The starting design is a nanobody (VHH) of 125 residues that rests its three CDR loops against a prophage regulatory protein-like protein from Legionella. The target sequence may represent just one domain of that protein. All structures and outcomes described here come from computation, not from measurement.

Target: MTDLQEPQIYYMKDVKQLTRRSPLTLRRWWEKGKFPKPTKLHSSVLAWNAATIHRWLDENVPETNHDE

Starting nanobody: QVQLQESGGGTVQPGGSLKLSCSAAPEDFEDLFGMGWFRQAPGQEREFVAGISLVRGRTYYADSVKGRFTISRDNAMNAVYLQMNSVKAEDTAVYYCAAQDRGRYPTSESDYDYWGQGTQVTVSS

Modelled complex:
Amino acid sequence: MTDLQEPQIYYMKDVKQLTRRSPLTLRRWWEKGKFPKPTKLHSSVLAWNAATIHRWLDENVPETNHDE
Amino acid sequence: QVQLQESGGGTVQPGGSLKLSCSAAPEDFEDLFGMGWFRQAPGQEREFVAGISLVRGRTYYADSVKGRFTISRDNAMNAVYLQMNSVKAEDTAVYYCAAQDRGRYPTSESDYDYWGQGTQVTVSS
């Protein structure tokens, strides 16, 4: 269950901030299977399930070295 | 394949400071998930020193360097730096920059896909 203080939907603005990557890089990544694919909403707005993005971050930015 | 260019090695007195850098071509740097530094002293196995996620900027350190070394990134220069402060004799080694083309553990040598040629750091009086 998504934390009530966290959005359930992320947009390009959110994923750019979380990954520090350009939209072109993120598109290249999801086309290669290196990043979750978005859903295209009304008027071509790209969206992701926030939980999916957080799972991807956990898998690709690990908590190793016990600092977190 | 990604080519990593290391620089900044040399001789430094105990307690001194040195800054290592590692860069890649802009198109390669944008695609990397992480970069790190390993080191190998004579007669020793290569060991992890510090790493940084290029996705979130999270940093990772071996216990032996925590509080003395700082890893950072410079997106404008497509580079990662290792600031070495309060250096000790045991820091003498060849330092290798390494990079990951997808997210994996920062401390495992086998999880790095690309390696630089190494730069010598010597701590001596």

Residues are numbered sequentially along each chain, without an antibody numbering scheme. In CDR1, the nanobody's E30 hydrogen-bonds to the target's T25, D31 forms a salt bridge with the target's R28, and F33 lies against the target's W29, K34, W56 and N60. In CDR2, V55 nestles against the target's T19, W56 and V61, R56 reaches the target's R20, L57 and V61, and R58 pairs with the target's acidic E63 and E68. CDR3 meets the target's K34 through D101, its P62 through Y105 and its T64 through P106. Every replacement below is made in the nanobody, and each step is built on and compared with the best design so far.

The first step, G103→D in CDR3, is predicted to impair binding severely. The glycine only grazes the target's E59 and N60, and with aspartate the model finds no reliable placement for the nanobody. There may be no room for a side chain here, or the loop may need a backbone shape that glycine adopts most easily. G103 stays.

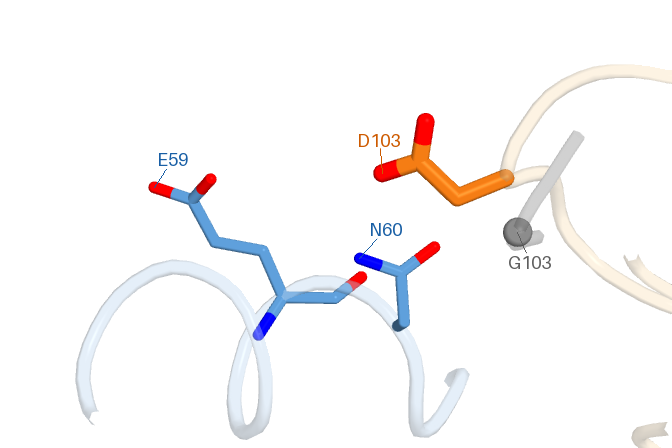
G103→D near the target's E59 and N60, with the old side chain in gray, the new one in orange and target residues in blue. The close-ups each come from a single predicted structure, whose polar contacts are dashed; the text follows the consensus of the predictions, so the two can differ.

With V55→H in CDR2, the design is far less likely to bind, by the model. Valine fits against the target's T19, W56 and V61, a largely nonpolar patch, whereas the histidine variant has no dependable pose. A larger, polar ring is probably a poor match for a site that suits a compact hydrophobic group, so valine is retained.

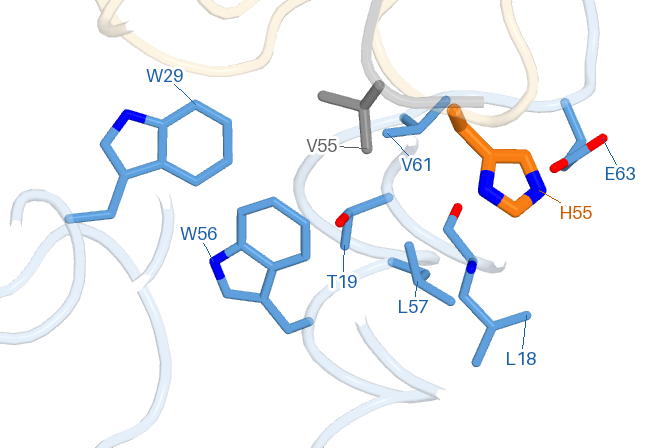
V55→H among the target's T19, W29, W56, L57 and V61.

F33→K in CDR1 is computed to be strongly unfavorable. The phenylalanine ring contacts the target's W29, K34, W56 and N60, and without it the complex cannot be modelled with confidence. Lysine offers no flat face to the tryptophans and would bring a positive charge near the target's K34, either of which could account for the result. The replacement is dropped.

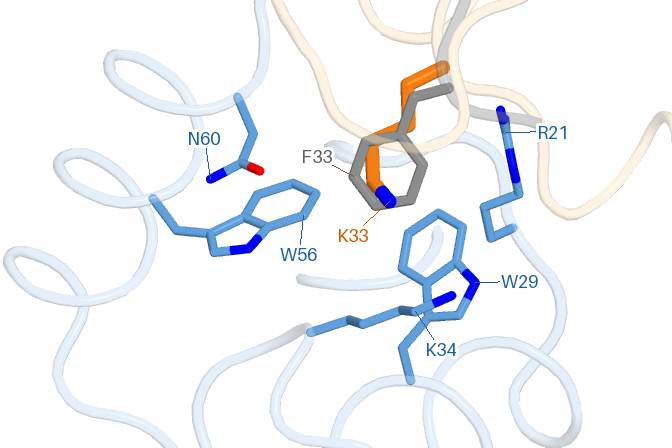
F33→K beside the target's W29, K34, W56 and N60.

The next step, G57→N in CDR2, is predicted to be harmless, though no real help. Asparagine rests against the target's R20, which glycine hardly reached, and the nanobody's Y60 settles against the target's P62. Meanwhile, the nanobody's R56 loses its backbone hydrogen bond to the target's R20, and R58 parts from the target's E68. Gains and losses seem to cancel, and the starting design remains the best design so far.

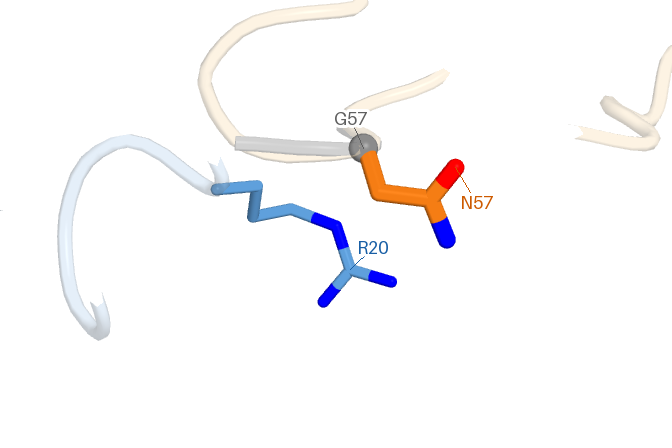
G57→N next to the target's R20.

Combining F33→L in CDR1 with G103→D in CDR3 is predicted to be very harmful. No trustworthy pose emerges to show whether leucine could take over the ring's contacts with the target's W29 and W56. Since G103→D alone already has a large predicted cost, this step says little about leucine at position 33. Neither replacement is kept.

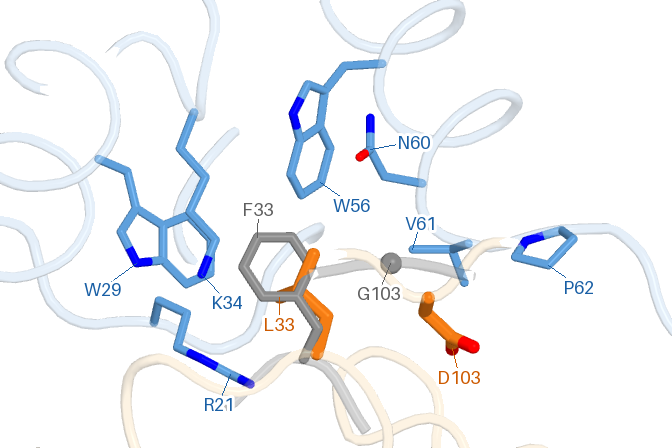
F33→L and G103→D, with the target's W29, K34, W56, N60 and P62.

R104→G in CDR3 is predicted to improve binding. The arginine merely brushes the target's P62, while glycine makes a backbone-to-backbone hydrogen bond with the target's N60. CDR2 gains as well: V55 forms a backbone hydrogen bond with the target's R20, and R56 adds a hydrogen bond to the backbone of the target's L57 and a salt bridge with its D58. The nanobody's F33 does lose touch with the target's N60, and R58 with the target's E68. Removing a long, little-used side chain plausibly lets the main chain come closer. This variant becomes the best design so far.

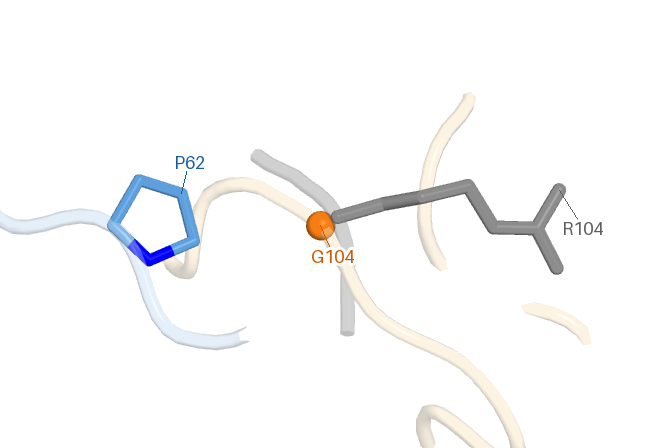
R104→G near the target's P62.

R56→Y in CDR2 makes the design less likely to bind, by the model. By now the arginine hydrogen-bonds to the backbone of the target's L57 and V61 and forms salt bridges with its D58 and E63. Tyrosine has no positive charge and cannot donate hydrogen bonds in several directions at once, which may be why its variant has no well-defined pose. Arginine stays.

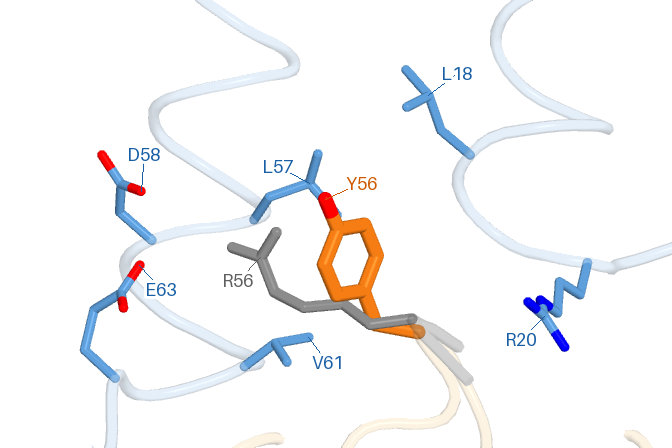
R56→Y with the target's R20, L57, D58, V61 and E63.

The charge reversal E30→R in CDR1 is computed to be favorable. Glutamate hydrogen-bonded to the target's T25 and to the backbone of its S22. Arginine keeps the position's backbone hydrogen bond to the target's R21, makes a backbone hydrogen bond with T25 and lies against the target's R28, despite their like charges. Next door, the nanobody's D31 gains a hydrogen bond to the target's T25 and closer contact with R28, and its bond to the target's W29 now involves backbone. Arginines can stack on one another, and this, with the better seating of D31, may outweigh the repulsion. R30 is carried forward alongside G104.

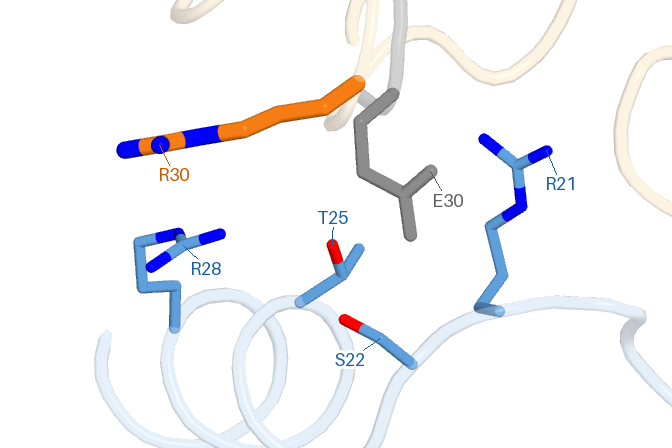
E30→R with the target's R21, S22, T25 and R28.

D101→H in CDR3 is predicted to be harmful. In the best design so far, aspartate holds the target's K34 through both a backbone hydrogen bond and a salt bridge, and histidine preserves only the hydrogen bond. The nanobody's Y105 picks up contact with the target's T64, but D31 loses its packing against the target's R28 and its backbone bond to W29. The negative charge opposite the lysine appears to matter, and D101 is retained.

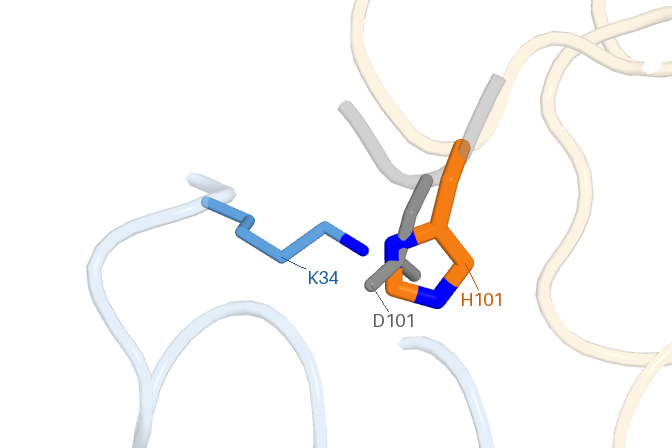
D101→H facing the target's K34.

Together, L32→F in CDR1 and Y105→L in CDR3 make the design more likely to bind, by the model. Position 32 keeps its backbone hydrogen bond to the target's R21, and leucine at 105 lies against the target's P62 just as tyrosine did. A nonpolar side chain is a reasonable partner for proline, but the unchanged contacts do not explain the gain, and neither replacement can be credited separately. Both join the best design so far.

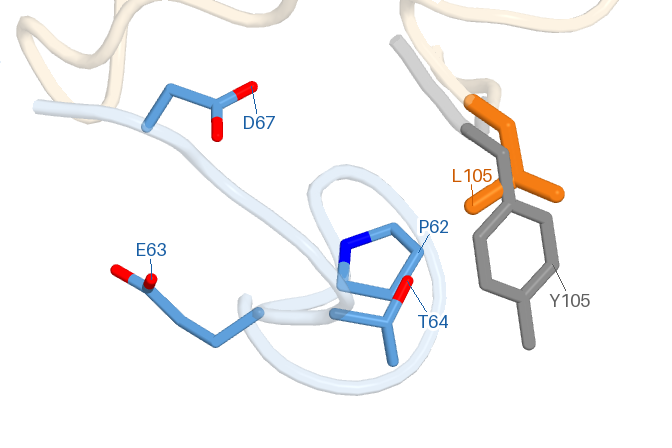
Y105→L beside the target's P62, E63, T64 and D67.

D31→R in CDR1 is predicted to impair binding greatly. The aspartate forms a salt bridge with the target's R28 and hydrogen bonds with its T25 and W29, and the arginine variant cannot be placed reliably. The likely reason is that a positive charge now faces the target's R28, with its K32 and K34 nearby. A charge reversal that suits one position need not suit its neighbor, and D31 stays.

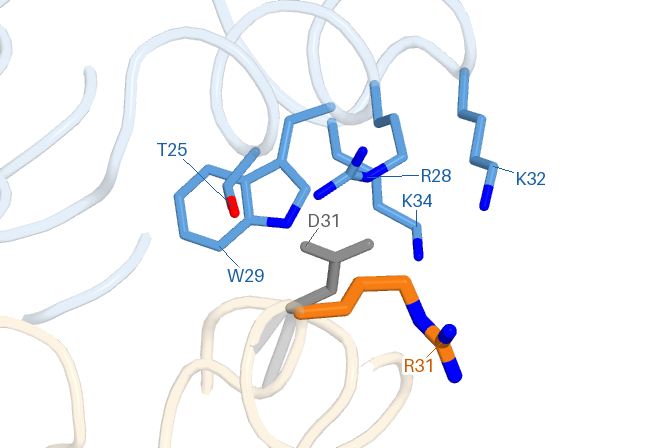
D31→R laid onto the earlier design's pose, with the target's T25, R28, W29, K32 and K34.

The pair R30→G in CDR1 and R56→H in CDR2 is computed to be highly unfavorable. Glycine retains the backbone bond to the target's R21 but gives up T25 and R28. Histidine still touches the target's V61, but the salt bridges to D58 and E63 and the arginine's hydrogen bonds are gone. A new backbone bond from the nanobody's L54 to the target's R21 comes with looser packing at D31 and V55. Both loops lose contacts, so the cost cannot be assigned to either replacement, and both are discarded.

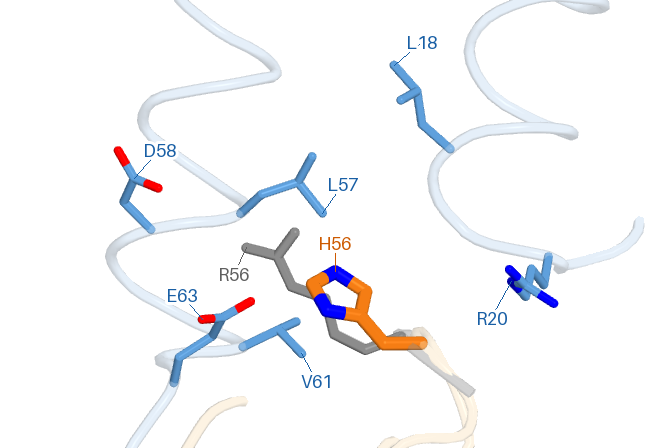
R56→H with the target's R20, L57, D58, V61 and E63.

R30→W in CDR1 leaves the design less likely to bind, by the model. Where arginine engaged the target's R21, T25 and R28, tryptophan makes no lasting contact, and the nanobody's R56 also loses its salt bridge to the target's D58. Bulk alone evidently does not substitute for arginine, perhaps because a rigid ring cannot follow the same path along the helix. R30 is kept.

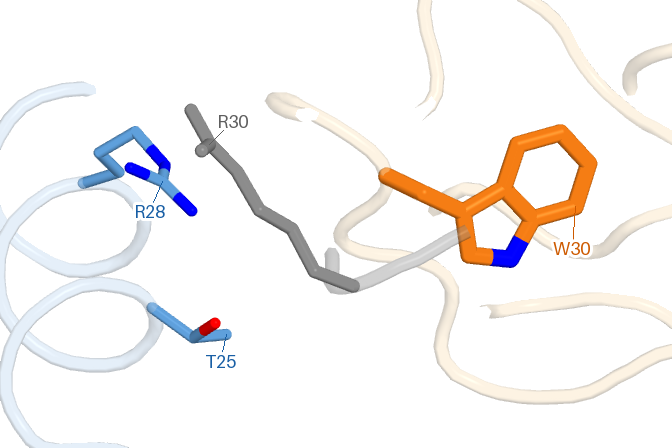
R30→W near the target's T25 and R28.

D31→E in CDR1 with R56→K in CDR2 is predicted to be very harmful, although both conserve charge. Glutamate forms salt bridges with the target's R28, K32 and K34 but loses the hydrogen bond to T25. Lysine keeps a salt bridge with the target's E63, yet loses the one with D58 and the hydrogen bonds to R20, L57 and V61. The nanobody's R30 also slips off the target's R28, and V55 off the target's W29. Side-chain length and hydrogen-bond geometry seem to count as well as charge, though the two effects cannot be separated here. The best design so far is unchanged.

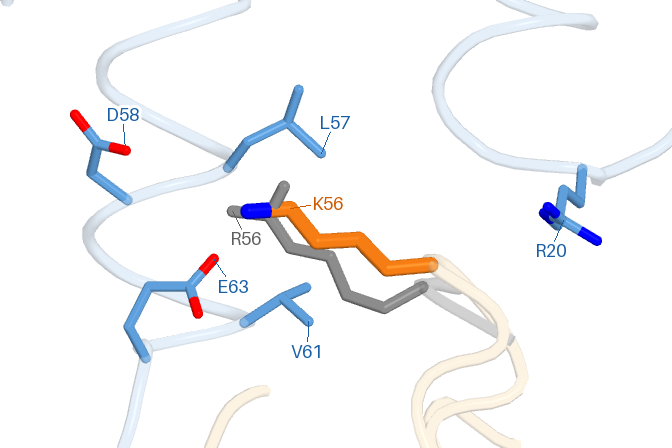
R56→K with the target's R20, L57, D58, V61 and E63.

On its own, R56→G in CDR2 is predicted to impair binding sharply. Glycine makes a backbone-to-backbone hydrogen bond with the target's T19, but all the arginine's contacts vanish. The nanobody's F29 and L54 gain backbone bonds to the target's R21, and Y60 bonds to the backbone of the target's P62, while D31 loses its hydrogen bonds to the target's T25 and W29. These shifts suggest that the arginine helps position the whole interface, and it is retained.

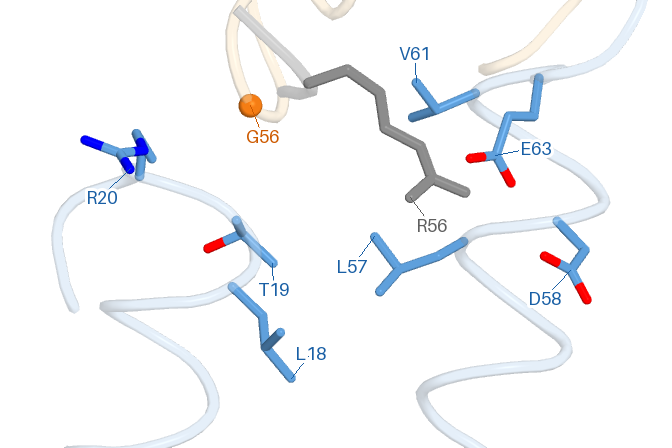
R56→G with the target's T19, R20, L57, D58, V61 and E63.

With R30→K in CDR1 and Y60→R in CDR2, the design is much less likely to bind, by the model. Beforehand, R30 lies against the target's R28, and Y60 only skims the target's P62 and T64. Afterward, no convincing pose is found. Lysine might keep the repulsion from R28 without arginine's ability to stack, but the replacement at 60 could equally be responsible. Neither is adopted.

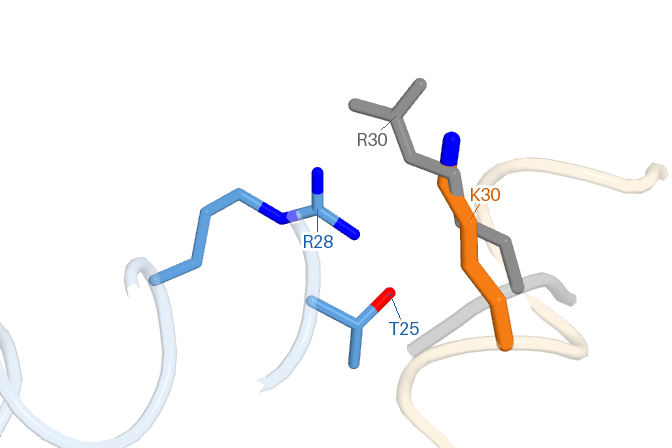
R30→K near the target's T25 and R28.

G103→H in CDR3 is computed to be strongly unfavorable. Glycine makes only glancing contact with the target's N60, yet histidine, like aspartate earlier, leaves the complex without a reliable pose. That such different side chains fare alike points to tight space or a required backbone shape more than to charge. Glycine stays.

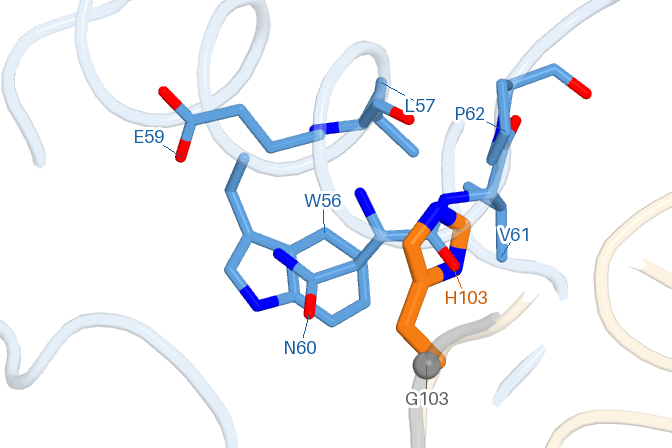
G103→H laid onto the earlier design's pose, with the target's W56, E59, N60, V61 and P62.

L54→D in CDR2 is predicted to be harmful. Leucine sits at the fringe of the target's T19, R20 and R21, and aspartate forms a new salt bridge with R21. However, the nanobody's R30 and D31 both lose their packing against the target's R28, and R56 loses its salt bridge to the target's D58. The new ion pair may pull the nanobody away from a better arrangement, and leucine is kept.

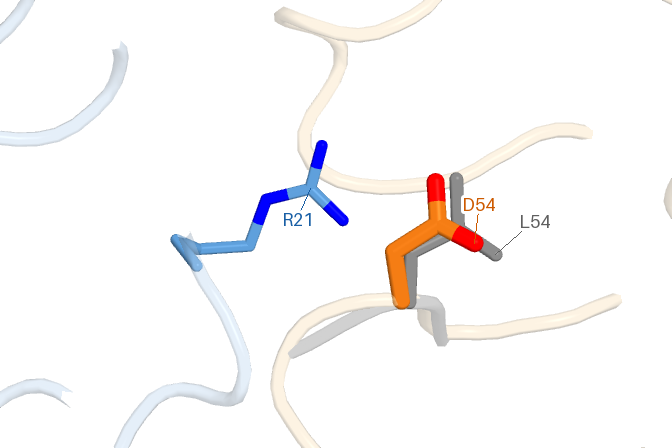
L54→D next to the target's R21.

The best design overall carries E30→R, L32→F, R104→G and Y105→L. By the model, it is far more likely to bind than the starting design, although its predicted interface is only moderately confident.

Final nanobody: QVQLQESGGGTVQPGGSLKLSCSAAPEDFRDFFGMGWFRQAPGQEREFVAGISLVRGRTYYADSVKGRFTISRDNAMNAVYLQMNSVKAEDTAVYYCAAQDRGGLPTSESDYDYWGQGTQVTVSS

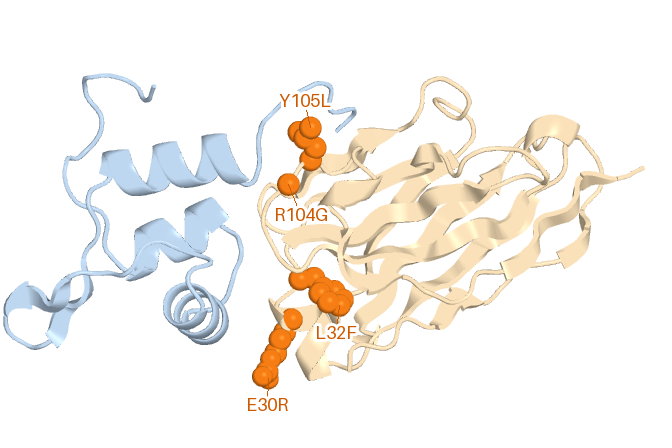
The whole final complex, with the target in pale blue, the nanobody in pale orange and the side chains that differ from the start as orange spheres.

For this target, the predictions favor a nanobody that matches a basic patch, a nonpolar patch and an acidic patch. The target's basic R28 and K34 are met by aspartates at nanobody positions 31 and 101, while arginine at 30 lies along the target's T25 and R28. The nonpolar surface around the target's W29, W56 and V61 is covered by an aromatic ring at 33 and a compact hydrophobic residue at 55. The target's acidic D58 and E63 call for arginine at 56, which also bonds to the nearby backbone, with the nanobody's R58 adding a salt bridge to E63. In CDR3, the predictions favor glycine at 103 and 104, close to the target's N60. Leucine at 105, against the target's P62, and phenylalanine at 32 are supported only as a pair.

The predictions argue against adding a side chain at 103, placing a positive charge at 31 or 33, putting a bulky polar ring at 55, removing the charge at 101 or giving up arginine at 30 or 56. They also caution against a new salt bridge, such as that from aspartate at 54, when it comes at the expense of contacts elsewhere in the interface.